# Antibody substitutions against a Bacillaceae thioredoxin

The binder, an antibody Fv, covers a mostly helical surface of the thiol reductase thioredoxin from Bacillaceae, where hydrophobic side chains lie beside polar and acidic ones. Every structure and binding outcome here is computed rather than measured.

Target sequence: MSKQLIKLYQPACNPCTMVSNFLNDQGIEHNSIDVTENPDVAAQYGIMSTPVTILLDEGVEIQRSNGFNPPELEEMVEKLKS

Starting design: VH: QVQLQESGPGLVKPSETLSLTCTVSGFSVSKSNVHWVRQAPGKGLEWLGVIDNRGTTNYNTPFTSRLTISVDTSKNQFSLKLSSVTAADTAVYYCARAEFGYFDHWGQGTLVTVSS VL: EIVLTQSPDFQSVTPKEKVTITCRASQSVYGLLHWYQQKPDQSPKLLIKHISILLSGIPSRFSGSGSGTDFTLTINSLEAEDAATYYCQQGNNYPVTFGQGTKLEIK

Predicted structure:
Amino acid sequence: MSKQLIKLYQPACNPCTMVSNFLNDQGIEHNSIDVTENPDVAAQYGIMSTPVTILLDEGVEIQRSNGFNPPELEEMVEKLKS
Amino acid sequence: QVQLQESGPGLVKPSETLSLTCTVSGFSVSKSNVHWVRQAPGKGLEWLGVIDNRGTTNYNTPFTSRLTISVDTSKNQFSLKLSSVTAADTAVYYCARAEFGYFDHWGQGTLVTVSS
Amino acid sequence: EIVLTQSPDFQSVTPKEKVTITCRASQSVYGLLHWYQQKPDQSPKLLIKHISILLSGIPSRFSGSGSGTDFTLTINSLEAEDAATYYCQQGNNYPVTFGQGTKLEIK
């Protein structure tokens, strides 16, 4: 699969934990990036708040979901599996 | 496609152990969460517990001392054991696959009657 | 434990009328609220996931709405085949919990 999910998060963030729990419940691998430790990554993706979950296709963003949004996350997972 | 089928004895004596099997097909046992739910005659749905895709179990509080849920991946089977049963355990027992916390596929259910 | 309280427990309804069933959660379930239909002697059938997403094959007369703790299942023009018991379910926290059910009859 050339697609991957990344989650931009910060510590002590309940919705960030909810996104991780939602994905992990389905065994979905994702790369979690702490934006307080990686401010350049936050700037690269234009992040104003956390969490933001981004679906990449060969490194190119094709979809994102802000906050904890189960329908968007499920849609992104379906694309990841296809 | 995705199928779940409960099987086991329909009659169990009080104080004995209720033992059920859920045979599944059309999905990977190792990547899925299978739950057990029961329904007493004329009553609502009662969640019993789950074994997750990592093999970790979570049981509803009233059942923690009596319930065992397990999986045999080589046989595509999930198992439920409920010890020390009483008439209150008479119910239709379902296994169901959860996806993102909702149950998209259910077995047909099997009635278990606890009676002398 | 998150308690889901449905209202009403029972309703006798006339075909073609609008039916509203409510589900109130004892704390926020963050959009992880789902609805099932169960006909006599059948397994539950998932109607709506994530508050408002209809499953494939579910008639468009069914809809879901709500947020946080207050949720509604609506049947806009009831048909005789809709006579069933309806359950809400939350998937946010263990233990997984269901509402007590709402039975709809045709009369």

Binder residues are marked HC (heavy chain) or LC (light chain) and numbered sequentially along each chain; unmarked residues belong to the target. Each design is made from, and compared with, the baseline: the best design so far.

## LC L32V

Q: What follows from LC L32V in CDR-L1?

A: The design is predicted to bind far worse. LC Leu32 nestles against Phe22, Phe68 and Pro70, whereas with valine the binder cannot be placed reliably. Valine may be too short for this hydrophobic patch.

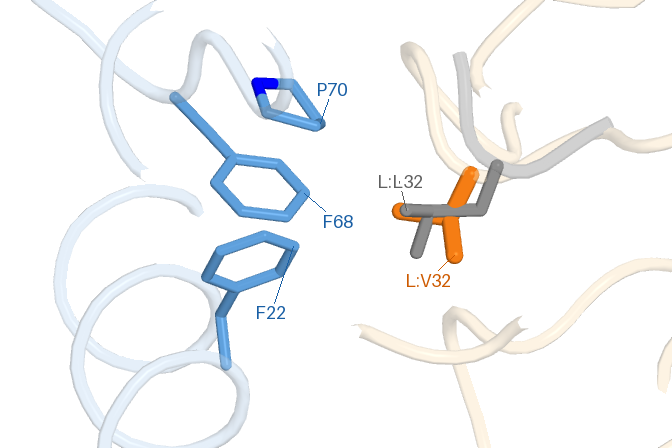
LC L32V, with the old side chain gray, the new one orange, and target residues Phe22, Phe68 and Pro70 blue. Each close-up shows one of several predicted models, with close polar atoms joined by dashes; the text counts only contacts that most of the models share.

## HC F100V and LC Y30V

Q: How do HC F100V in CDR-H3 and LC Y30V in CDR-L1 fare together?

A: The pair is predicted to be very harmful. HC Phe100 lies against Phe22, Gln26, Glu74 and Val77, and LC Tyr30 against Met18 and Phe68. Without these rings the complex becomes uncertain, plausibly through lost packing, though neither substitution can be blamed alone.

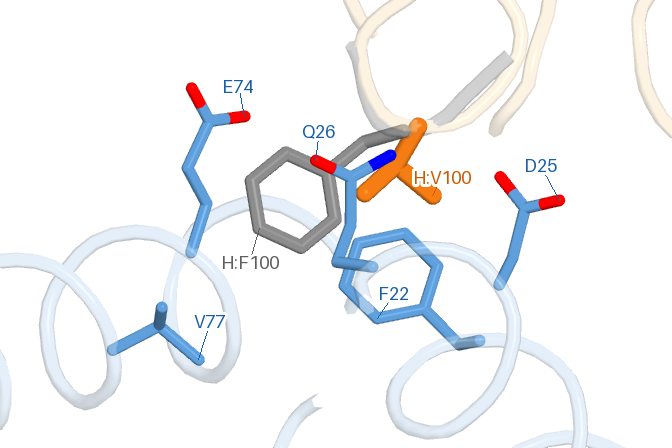
HC F100V laid onto the baseline pose, with Phe22, Gln26, Glu74 and Val77.

## LC N92F

Q: What does LC N92F do in CDR-L3?

A: It is predicted to be helpful, and this design becomes the baseline. LC Asn92 only grazes Met18, while phenylalanine packs against it. A nonpolar ring probably suits methionine better than a polar amide does.

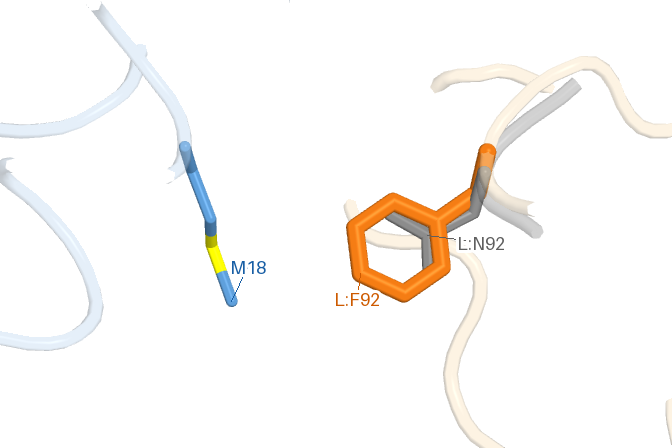
LC N92F with Met18.

## HC E99R and LC I53V

Q: What happens when HC E99R in CDR-H3 accompanies LC I53V in CDR-L2?

A: The design is predicted to bind better, so both substitutions carry forward. HC Glu99 brushes Gln26 and Lys81; arginine forms salt bridges with Glu74 and Glu78, despite approaching the positive Lys81. LC position 53 touches Pro71 either way. Charge pairing is the likelier explanation, but this design does not separate the substitutions.

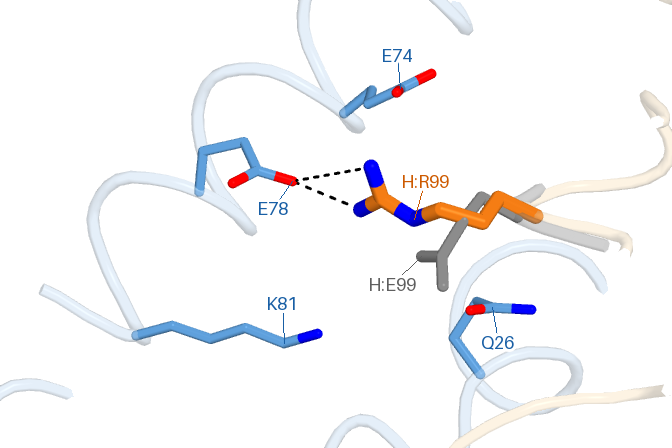
HC E99R with Gln26, Glu74, Glu78 and Lys81.

## HC F100T

Q: How does HC F100T in CDR-H3 compare with the baseline?

A: Predicted binding is much worse. The ring spans Phe22, Gln26, Glu74 and Val77, and no dependable arrangement emerges with threonine. As with valine, a small branched side chain probably cannot fill that space.

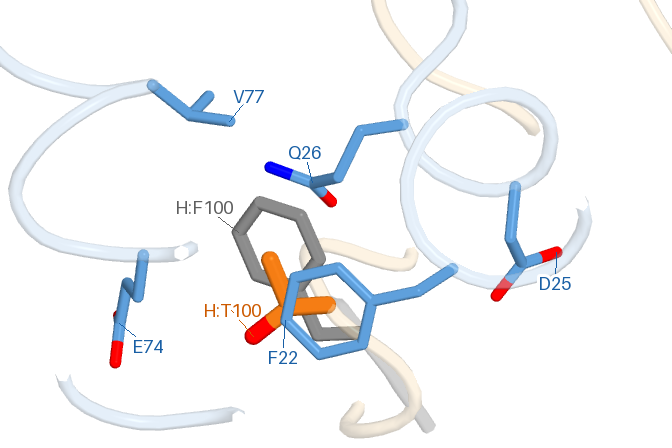
HC F100T with Phe22, Gln26, Glu74 and Val77.

## HC N33S

Q: What is the effect of HC N33S in CDR-H1?

A: It is predicted to be very harmful. HC Asn33 hydrogen-bonds to the backbone of Asp25. Serine leaves the binder's placement unresolved, perhaps because its shorter side chain cannot reach that partner.

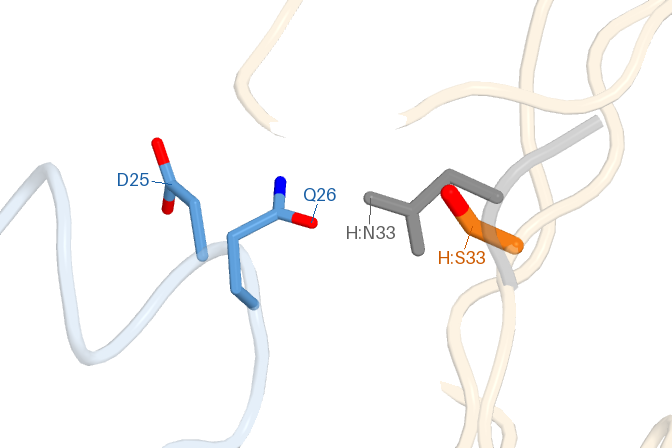
HC N33S with Asp25 and Gln26.

## HC R54N

Q: How does HC R54N in CDR-H2 turn out?

A: This design is predicted to bind worse. HC Arg54 skims Asn24, and asparagine makes no consistent contact. So faint an interaction does not readily explain the loss.

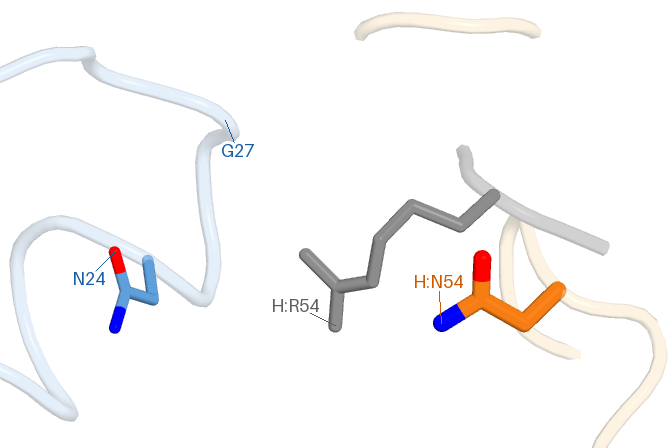
HC R54N with Asn24 and Gly27.

## HC R99N

Q: What comes of HC R99N in CDR-H3?

A: The substitution is predicted to be harmful. Salt bridges to Glu74 and Glu78 give way to glancing contacts with Gln26 and Glu74. Since LC Val53 stays in place, this supports a contribution from the arginine itself, probably through its charge.

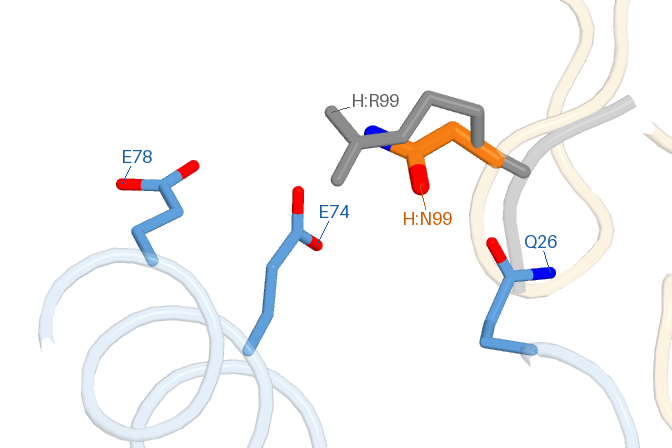
HC R99N with Gln26, Glu74 and Glu78.

## LC L32Y

Q: What does LC L32Y do in CDR-L1?

A: It makes predicted binding far worse. Leucine fits against Phe22, Phe68 and Pro70, but tyrosine yields no trustworthy complex. With both smaller valine and larger tyrosine disfavored, the patch seems to need a particular size and shape.

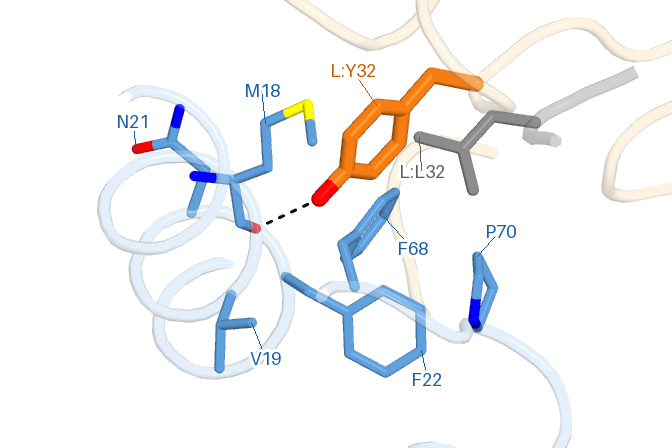
LC L32Y with Met18, Phe22, Phe68 and Pro70.

## LC V53H

Q: How does LC V53H in CDR-L2 fare?

A: The design is predicted to bind much worse. LC Val53 rests on Pro71, as isoleucine does in earlier designs, while histidine leaves the docking uncertain. Its polar ring may be a poor match for this small nonpolar contact.

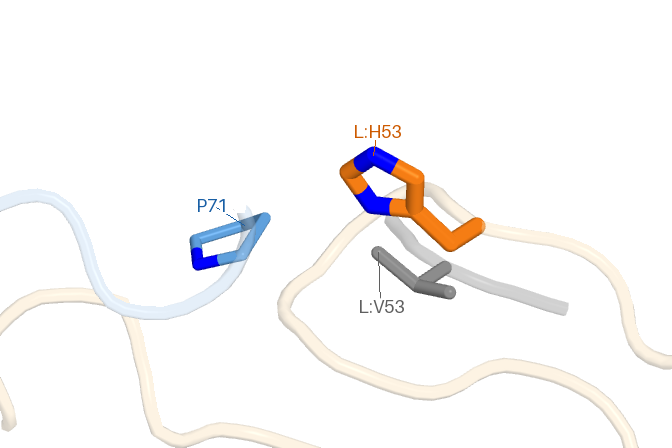
LC V53H with Pro71.

## HC N53R and LC L32Y

Q: What results from combining HC N53R in CDR-H2 with LC L32Y in CDR-L1?

A: Together they are predicted to be very harmful. In the baseline, HC Asn53 lightly touches Asp25, Gln26 and Gly27, and LC Leu32 occupies the hydrophobic patch. The new residues cannot be placed with confidence. LC L32Y alone suffices for a large loss, so the arginine's effect is unknown.

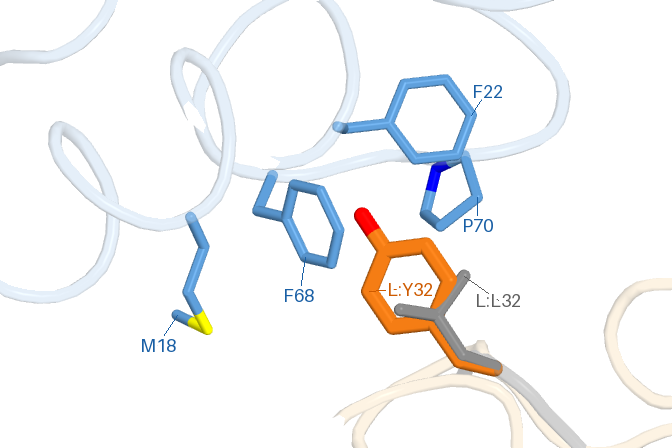
LC L32Y laid onto the baseline pose, with Met18, Phe22, Phe68 and Pro70.

## HC N33Y

Q: What follows from HC N33Y in CDR-H1?

A: Much worse binding is predicted. Asparagine bonds to the Asp25 backbone, whereas tyrosine, like serine, gives no settled complex. Both replacements can form hydrogen bonds, which suggests that the amide's reach and geometry matter.

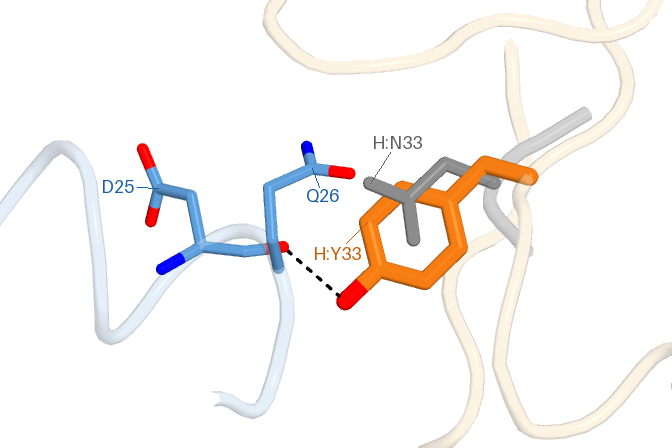
HC N33Y with Asp25 and Gln26.

## HC N53Y

Q: What is the effect of HC N53Y in CDR-H2?

A: The design is predicted to bind far better and becomes the baseline. Where asparagine only brushes Asp25, Gln26 and Gly27, tyrosine hydrogen-bonds to the Asn24 backbone and lies against Gly27 in a target loop. Glycine's lack of a side chain probably lets the ring come close.

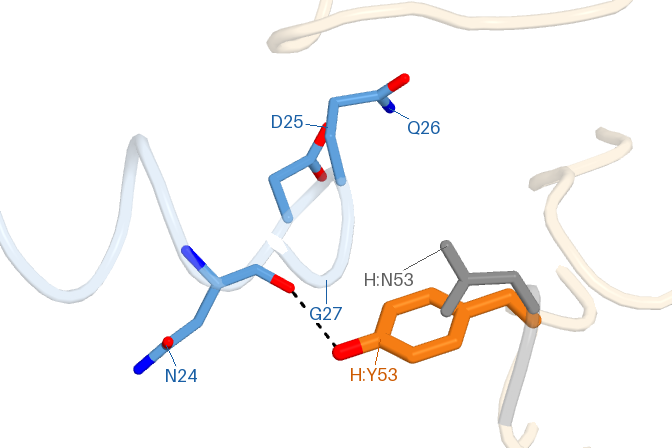
HC N53Y with Asn24, Asp25, Gln26 and Gly27.

## HC R99S and LC K49F

Q: How do HC R99S in CDR-H3 and LC K49F in the framework fare together?

A: The combination is predicted to be very harmful. HC Arg99 packs against Gln26 and pairs with Glu74 and Glu78, while LC Lys49 also forms a salt bridge with Glu74. Replacing both leaves no reliable binding mode, plausibly because the acids lose their positive partners. Each substitution's share is unclear.

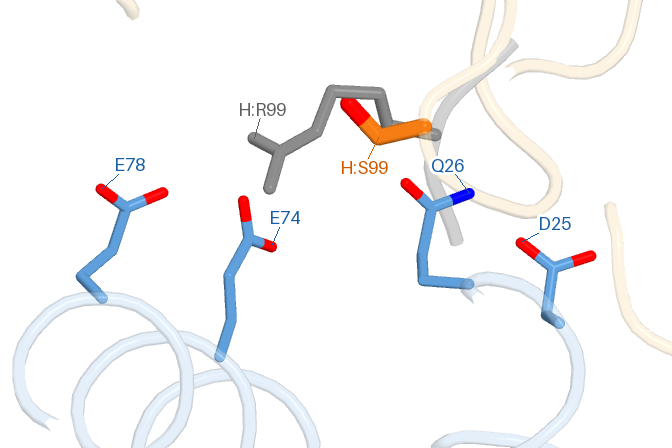
HC R99S laid onto the baseline pose, with Gln26, Glu74 and Glu78.

## LC Y30I

Q: What comes of LC Y30I in CDR-L1?

A: The design is predicted to bind worse. Isoleucine keeps tyrosine's contacts with Met18 and Phe68, but LC Phe92 loses its packing against Met18. The tyrosine may help hold that neighboring contact in place.

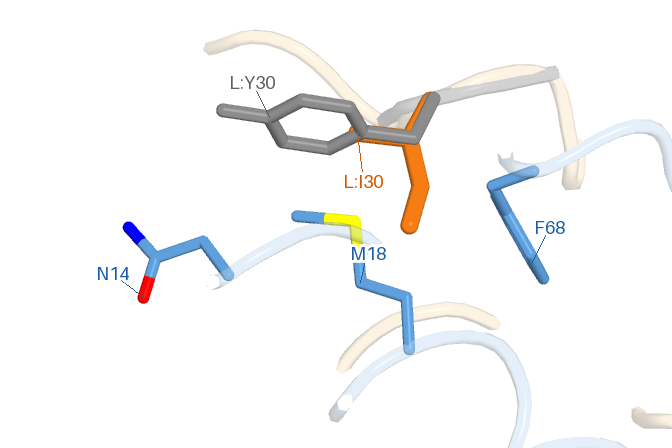
LC Y30I with Asn14, Met18 and Phe68.

## What this target wants from a binder

The best design overall carries HC N53Y, HC E99R, LC I53V and LC N92F, and is predicted to bind far better than the start.

Final design: VH: QVQLQESGPGLVKPSETLSLTCTVSGFSVSKSNVHWVRQAPGKGLEWLGVIDYRGTTNYNTPFTSRLTISVDTSKNQFSLKLSSVTAADTAVYYCARARFGYFDHWGQGTLVTVSS VL: EIVLTQSPDFQSVTPKEKVTITCRASQSVYGLLHWYQQKPDQSPKLLIKHISVLLSGIPSRFSGSGSGTDFTLTINSLEAEDAATYYCQQGFNYPVTFGQGTKLEIK

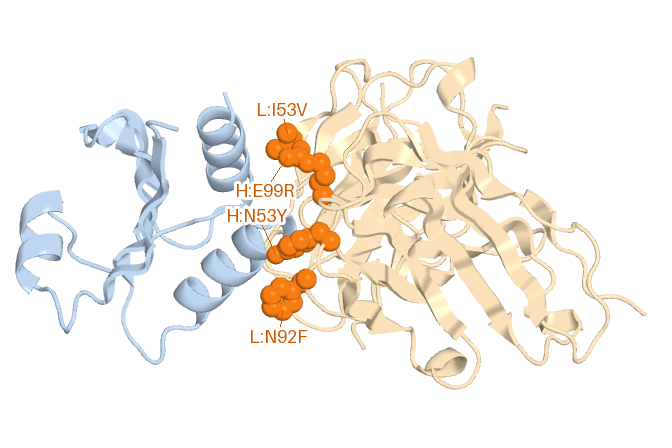
The final complex, with the target pale blue, the binder pale orange, and side chains that differ from the start as orange spheres.

On the hydrophobic surface, the predictions favor closely fitted side chains: LC Leu32 against Phe22, Phe68 and Pro70, HC Phe100 against Phe22 and Val77, aromatic LC Tyr30 and LC Phe92 around Met18, and an aliphatic residue at LC position 53 on Pro71.

At Glu74 and Glu78, they favor positive partners. HC Arg99 reaches both acids, and LC Lys49 pairs with Glu74. HC Tyr102 and LC His50 also hydrogen-bond to Glu74, though neither is varied. Along the backbone from Asn24 to Gly27, they favor the amide of HC Asn33 and the ring of HC Tyr53, with HC Arg54 retained alongside.

The predictions argue against shrinking the aromatic contacts, resizing LC Leu32 or HC Asn33, putting histidine against Pro71 at LC position 53, and removing positive charge opposite the glutamates.